A minibinder for the helix and strand edge of a UPF0102 protein

The binder covered two neighbouring features of its target, the UPF0102 protein HMPREF1628_08040 from Actinomycetaceae. One was the N-terminal helix, with its mix of hydrophobic and charged side chains, and the other a hairpin near the C-terminus. The binder laid its helix along the first and paired its second strand with the hairpin's edge.

Target sequence: MARTHRLGQVGEDLVAEYLTGLGWQILDRNYRRRGVELDIVARDPKRGIVFVEVKTRSARGAATAWESITEQKMRFLRRGAAVWLSEHERSGSVCMDAVVVKVRGSLADIEQRKGVL

Starting binder: FPGAEKDENGNQNVIIRMFREGEKKSYLVQISPSGEVKVYYKDGLHDSFDPSNYDLILSSKDTSSEAQKKVALFKRLFVKVAEAVQIVRENQ

Computed backbone of the complex, before any changes:
Amino acid sequence: MARTHRLGQVGEDLVAEYLTGLGWQILDRNYRRRGVELDIVARDPKRGIVFVEVKTRSARGAATAWESITEQKMRFLRRGAAVWLSEHERSGSVCMDAVVVKVRGSLADIEQRKGVL
Amino acid sequence: FPGAEKDENGNQNVIIRMFREGEKKSYLVQISPSGEVKVYYKDGLHDSFDPSNYDLILSSKDTSSEAQKKVALFKRLFVKVAEAVQIVRENQ
């Protein structure tokens, strides 16, 4: 249990650095409200505000990382995005990405999928 | 695997592969134990960890201020990657 918490936290930090390296601006992290949980909210210079879901896996968990992003999870994330936009007095379409980080030995594999809707 | 040569102290290079499926762009970042950074790029989805299959687009030997700013960003990313690698190793 401690490993999952630590790895998840480091994975989110890692993705924030990855996005910053792309020229994105981190707007919010670990946004939590009743029934809402968002990992990263960022601004892509090209698309504007993007909500980013982060998954971090060791080699043993890597095969199912993308399958864990279910339709139910997507609905949950869209609701969270709407709450965040309302709280920050913004409107518009929800733009959502997912980033999976896979770690094995001295290798890291960072895969970003855009528009996972 | 490519870029994972051990130095005289037995330390391996760290290879970070990054790709954005929606944009079909692939990057490979090689970071040596001494902190030397090389960034490679290939148009399209590319799953190799071998730098020879990519085109070099950035090296920490490039002394321009623009190159060094980018190198610093990749070094920050490397710190987090190293933390993640350590956590995985502790629990195996």
């Amino acid at each position: 249990m401690a490993r999952t918490h630590r790895l998840g936290q480091v994975g989110e930090d890692l993705v924030a650095e990855y996005l910053t390296g792309l020229g994105w601006q981190i707007l919010d992290r670990n946004y939590r409200r009743r029934g809402v949980e968002l990992d990263i909210v960022a601004r892509d210079p090209k698309r504007g505000i993007v909500f980013v879901e982060v998954k971090t896996r060791s080699a043993r968990g890597a095969a199912t990382a993308w399958e864990s992003i279910t339709e139910q999870k997507m609905r949950f994330l869209r609701r969270g995005a709407a709450v965040w936009l309302s709280e920050h007095e913004r409107s518009g379409s929800v733009c959502m990405d997912a980033v999976v980080v896979k770690v094995r030995g001295s290798l890291a594999d960072i895969e970003q999928r855009k528009g996972v809707l | 695997f490519p870029g994972a040569e051990k130095d005289e102290n037995g330390n391996q290079n760290v290879i970070i592969r990054m790709f954005r499926e929606g944009e079909k762009k692939s990057y490979l970042v090689q970071i040596s134990p001494s902190g030397e950074v090389k960034v490679y790029y290939k148009d399209g989805l590319h799953d190799s960890f071998d730098p020879s299959n990519y085109d070099l687009i950035l090296s920490s030997k490039d002394t321009s201020s623009e190159a060094q700013k980018k190198v610093a960003l990749f070094k920050r990313l490397f710190v987090k990657v190293a933390e993640a690698v350590q956590i995985v190793r502790e629990n195996q």

All structures and outcomes here were computed from predictions of the interface, and none was measured.

Round 1 introduced Leu77Asn and Lys80Arg into the binder's helix, and predicted binding was far weaker. Leu77 had nestled against target Leu14, Tyr18 and Ile110, while Lys80 formed a salt bridge with target Asp13. The variant could not be placed reliably. Burying a polar amide in a hydrophobic patch was a likely cost, though the edits were not separated. The start remained the running best.

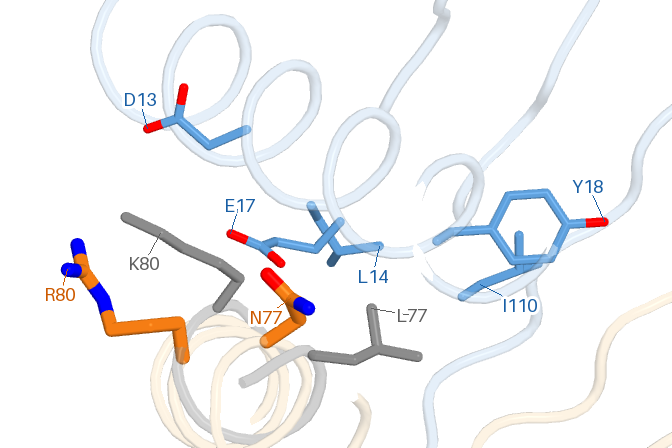
Leu77Asn and Lys80Arg laid onto the earlier pose, with old side chains gray, new ones orange, and target Asp13, Leu14, Glu17, Tyr18 and Ile110 blue. Dashes in these pictures mark polar contacts in a single prediction; some don't hold up in repeat predictions, and the text doesn't count them.

In round 2, Arg89Lys left predicted affinity about the same. Near the end of the binder's helix, arginine had only grazed target Gly105 and Ser106, and lysine made no lasting contact, so there seemed little to lose.

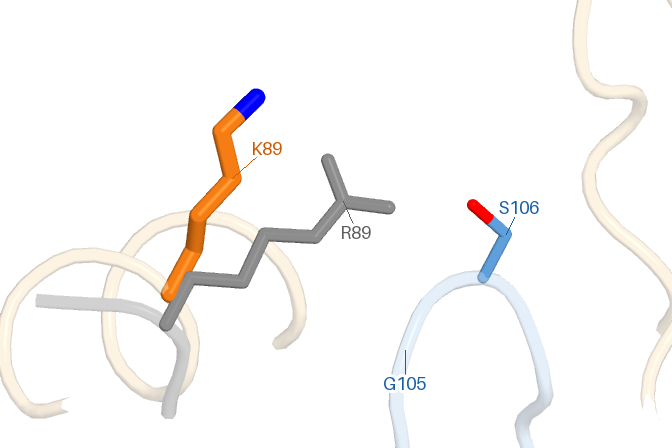
Arg89Lys beside target Gly105 and Ser106.

Round 3 tried Asn91Tyr, with no clear change in predicted binding. Both side chains lay against target Arg3 from the tip of the binder's helix. Tyrosine added a hydrogen bond to that residue's backbone, perhaps worth little where water could compete.

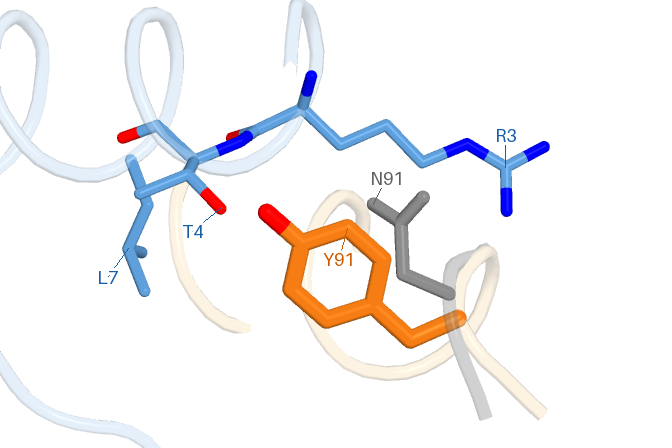
Asn91Tyr with target Arg3, Thr4 and Leu7.

Glu83Phe, in round 4, was predicted neither to improve nor to impair binding. This helix position rested on target Val10 either way. Any benefit from the hydrophobic ring may have been offset as binder Lys80 lost its salt bridge to target Asp13.

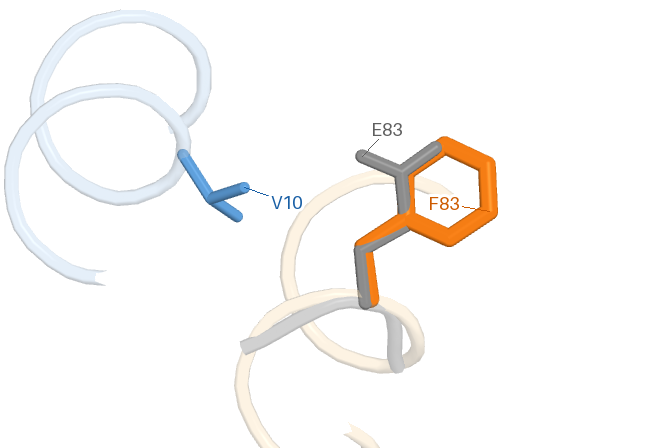
Glu83Phe next to target Val10.

Round 5 made the edit Arg17Lys in the pairing strand, and predicted affinity rose. Lysine kept arginine's backbone hydrogen bonds to target Ala108 and Ile110 and its salt bridge to Asp109, so its own contacts did not explain the gain. Elsewhere, binder Asn13 gained a backbone hydrogen bond to target Ser106, while one close approach of like charges vanished and another appeared. This variant became the running best.

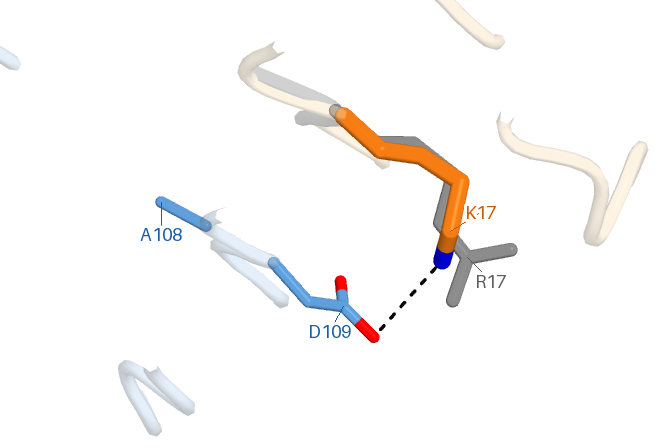
Arg17Lys with target Ala108 and Asp109.

With Gln12Gly and Ala84Leu in round 6, predicted binding held about level. Glycine gave up the strand's contact between binder Gln12 and target Ser106. In the helix, Ala84 had scarcely reached the target, whereas leucine pressed against its Leu7, Val10, Gly11 and Val103. Binder Leu77 and Val88, however, lost touch with target Ile110 and Leu7, respectively.

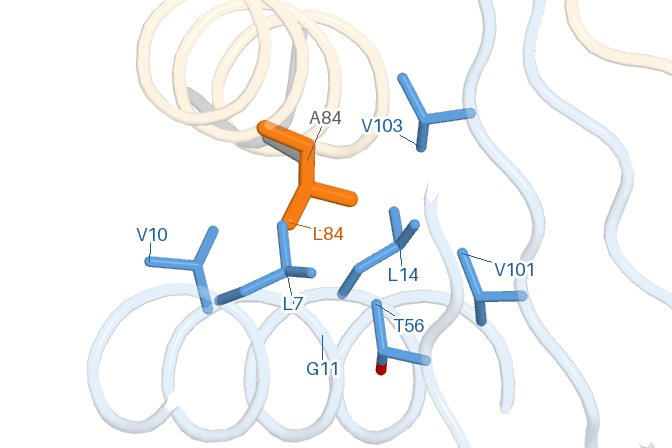
Ala84Leu among target residues including Leu7, Val10, Gly11 and Val103.

Round 7 combined Phe49Leu with Ala84Glu, and predicted affinity fell sharply. From a binder loop, Phe49 had covered target Leu107, Ala108 and Asp109, and Ala84 had faced hydrophobic side chains. No trustworthy arrangement emerged for the variant. A carboxylate stripped of water in those surroundings would be costly, but losing the aromatic ring may also have mattered.

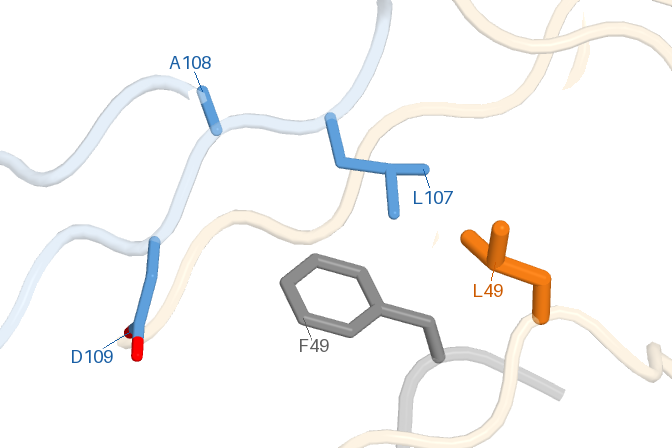
Phe49Leu laid onto the earlier pose, by target Leu107, Ala108 and Asp109.

The strand edit of round 8, Arg20Val, was predicted to impair binding. Arginine had stretched across target Tyr18, Leu22 and Gln112. The short, branched valine met Gln112 and Lys114 but missed the target's helix, and binder Leu73 also parted from target Gly21. The cost may have come from how valine settled the surrounding interface as well as from its shorter reach.

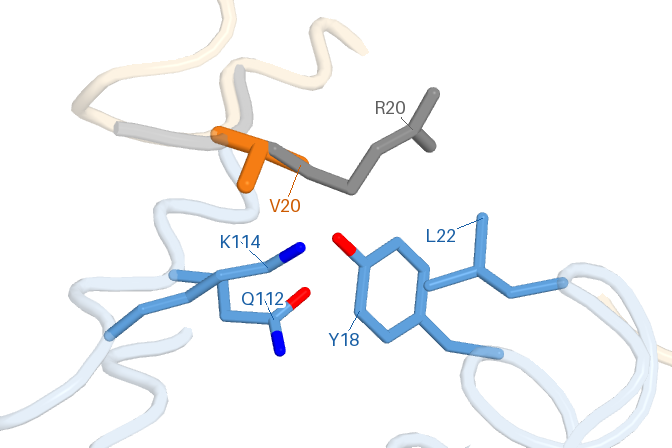
Arg20Val with target Tyr18, Leu22, Gln112 and Lys114.

Glu21Lys and Ala84Lys, in round 9, gave much weaker predicted binding. The binder's loop kept its backbone hydrogen bond to target Gln112, but Lys21 now set a positive charge beside target Arg113. The binder shifted, and its Lys84 formed a salt bridge with target Asp13, leaving most of alanine's hydrophobic neighbours. Repulsion, displacement or both could have outweighed the new ion pair.

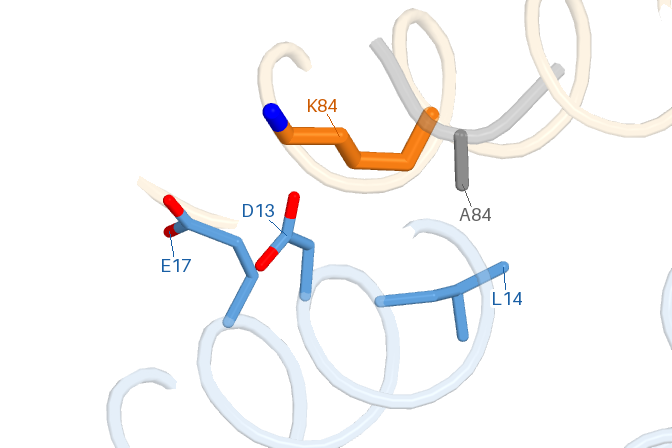
Ala84Lys, with the old binder laid onto the new pose, near target Asp13, Leu14 and Glu17.

Round 10 tested Ala84Leu alone, and predicted affinity hardly moved. Leucine again reached target Leu7, Val10, Gly11 and Val103, and binder Leu77 and Val88 again let go of target Ile110 and Leu7. The extra bulk appeared to trade one set of contacts for another.

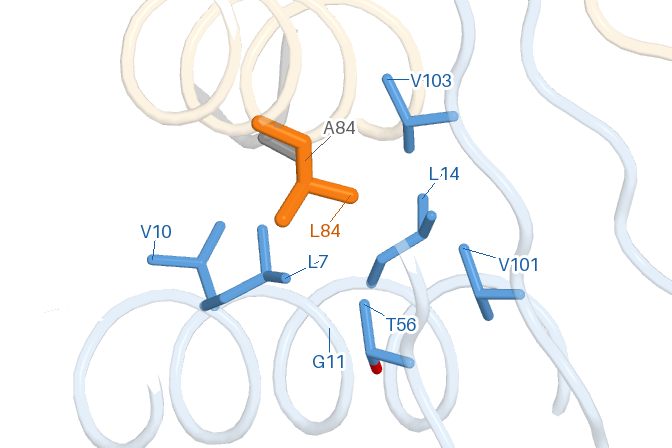
Ala84Leu facing target Leu7, Val10, Gly11, Leu14 and Val103.

In round 11, Glu21Gln made little difference to predicted binding. Like glutamate, glutamine bonded through its backbone to target Gln112 and lay against Arg113, suggesting that this loop position did not need a negative charge.

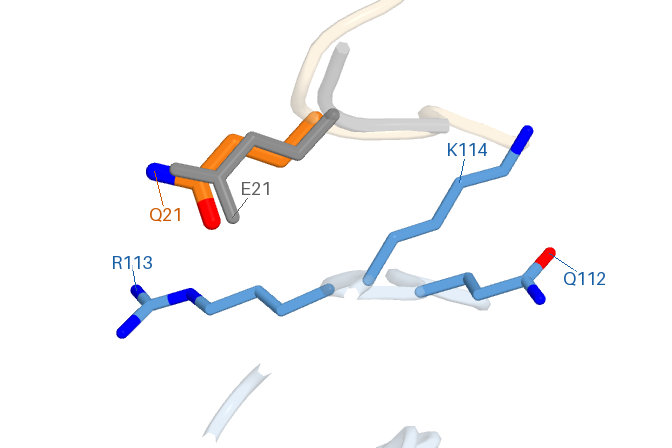
Glu21Gln alongside target Gln112, Arg113 and Lys114.

Round 12 paired Glu23Ile with Leu77Met, and predicted binding was stronger. In the binder's third strand, isoleucine gave up the salt bridge to target Lys114 and found no stable partner. Methionine, hydrophobic like leucine but more flexible, kept target Leu14 and exchanged Tyr18 and Ile110 for Glu17. Farther away, binder Gly3 and Glu5 gained backbone hydrogen bonds to target Ser106 as binder Asn13 lost its own. A broader readjustment may have helped, and neither edit could be credited alone. Both joined Lys17 in the running best.

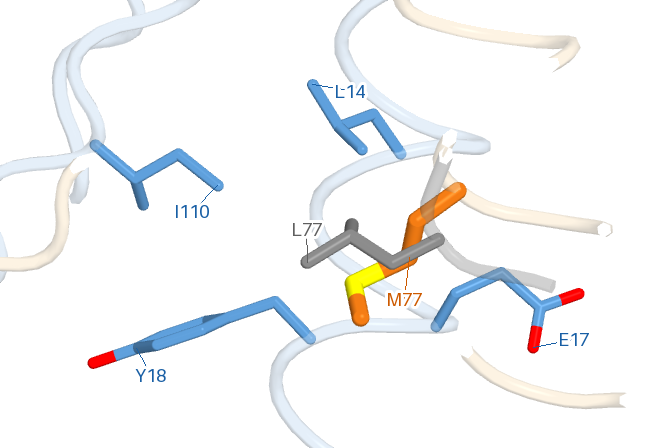
Leu77Met with target Leu14, Glu17, Tyr18 and Ile110.

After the loop edit Asp47Trp in round 13, predicted affinity stayed much as it was. Aspartate had formed a salt bridge with target Arg104 and leaned on Leu107, while tryptophan only brushed Leu107. That ion pair seemed dispensable.

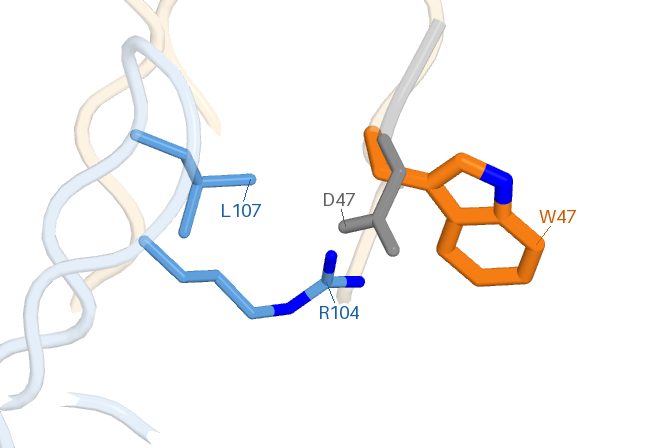
Asp47Trp near target Arg104 and Leu107.

Round 14 brought Lys17Arg and Arg20Ala to the pairing strand, leaving predicted binding essentially unchanged. Arg17 kept the backbone bonds and restored a salt bridge to target Asp109 that Lys17 had by then lost. Ala20 no longer reached target Leu22 and only skimmed Tyr18 and Gln112. The effects may have cancelled, but a long side chain at binder position 20 was not essential in this setting.

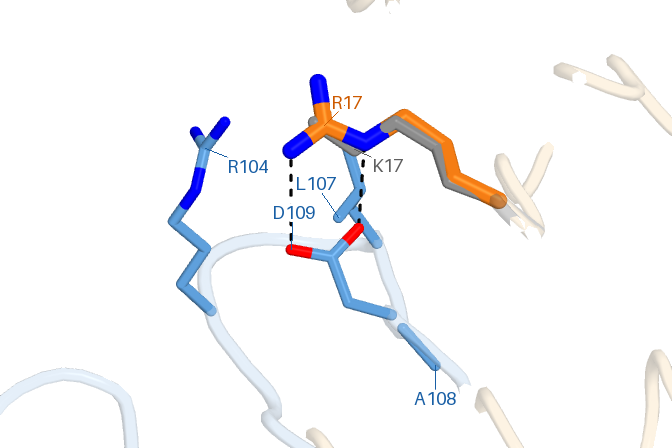
Lys17Arg with target Arg104, Leu107, Ala108 and Asp109.

Val14Gln and Val85Ser followed in round 15, with no appreciable effect on predicted affinity. On the strand, glutamine made fuller contact with target Ser106 than valine had. On the helix, serine traded packing against target Val103 and Ser106 for a hydrogen bond to the Gly105 backbone. Binder Gly3 and Glu5 lost their bonds to target Ser106, so gains and losses plausibly balanced.

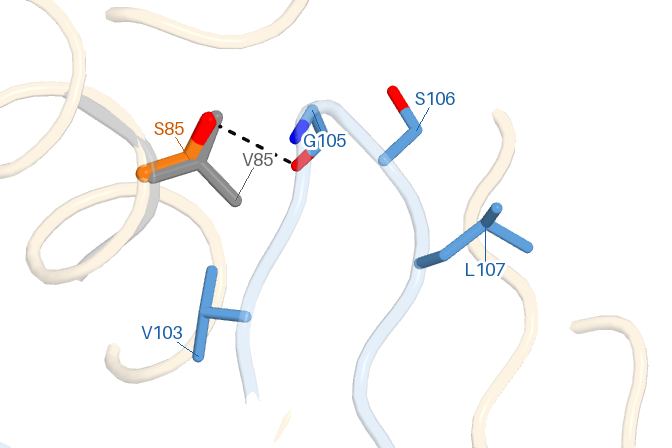
Val85Ser beside target Val103, Gly105, Ser106 and Leu107.

For Asn13His, in round 16, predicted binding was similar to that of the running best. Both residues sat at the fringe of the strand pairing, only just within reach of target Ser106.

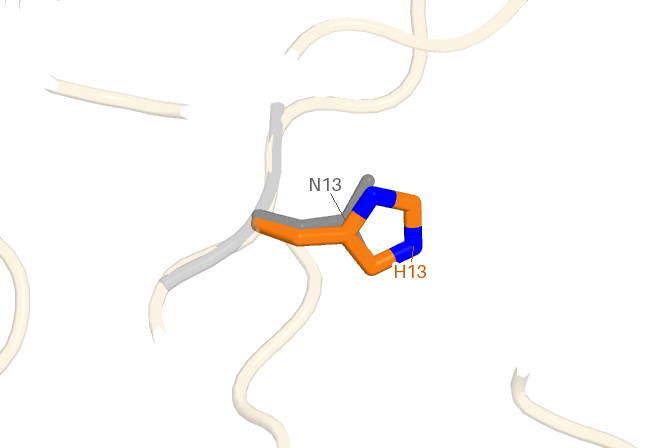
Asn13His, with no target residue close enough to be drawn.

Round 17 placed Leu73Val and Lys80Arg in the helix, and predicted affinity was about unchanged. The shorter valine drew back from target Glu17, Thr20 and Gly21. Arginine preserved lysine's packing against target Val10 and Leu14 and its salt bridge to Asp13. This tolerance, though seen in a different background, pointed to Leu77Asn as the likelier cause of the loss in round 1.

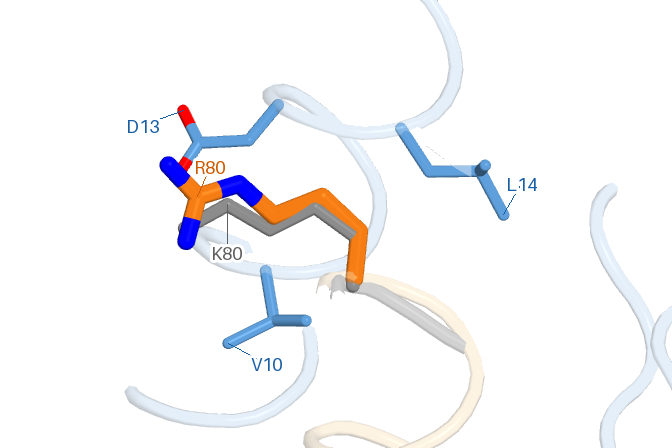
Lys80Arg with target Val10, Asp13 and Leu14.

The best design overall came from round 12 and carried Arg17Lys, Glu23Ile and Leu77Met. Its predicted binding was far stronger than the start's, and its interface was modelled with confidence.

Final binder: FPGAEKDENGNQNVIIKMFREGIKKSYLVQISPSGEVKVYYKDGLHDSFDPSNYDLILSSKDTSSEAQKKVALFKRMFVKVAEAVQIVRENQ

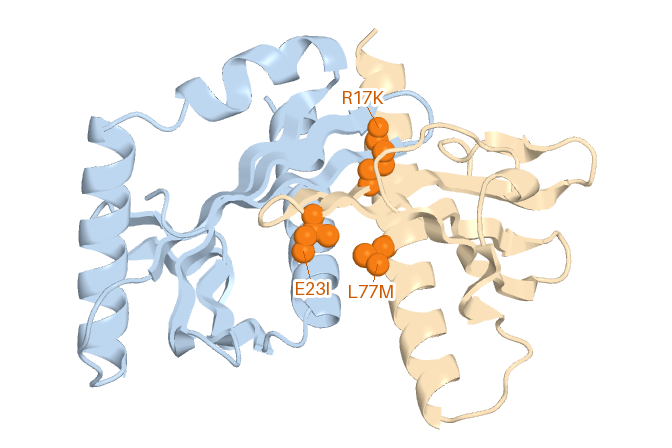
The whole final complex, with the target pale blue, the binder pale orange, and side chains that differ from the start as orange spheres.

The predictions favored a binder that held both the hairpin edge and the helix of this target. Binder Ile15, Lys17 and Phe19 paired through their backbones with target Ser106, Ala108, Ile110 and Gln112. Lysine was preferred to arginine at position 17 when compared alone, and arginine to valine at position 20. On the binder's helix, hydrophobic Met77, Val81, Ile87 and Val88 covered target Leu7, Val10, Leu14 and Val103. Beside them, binder Arg76 and Lys80 offered positive charges to target Glu17 and Asp13, and binder Glu90 met target Arg3 and Arg6, although many of these positions were never varied.

The predictions also favored keeping that helical face nonpolar, with methionine or leucine at binder position 77 and alanine or leucine at 84. Every large loss involved a polar or charged residue at one of these sites, always alongside a second edit. Such residues looked best avoided, as did, less certainly, a positive charge at binder position 21 beside target Arg113. Aromatic bulk at binder positions 47, 83 and 91 brought no predicted gain.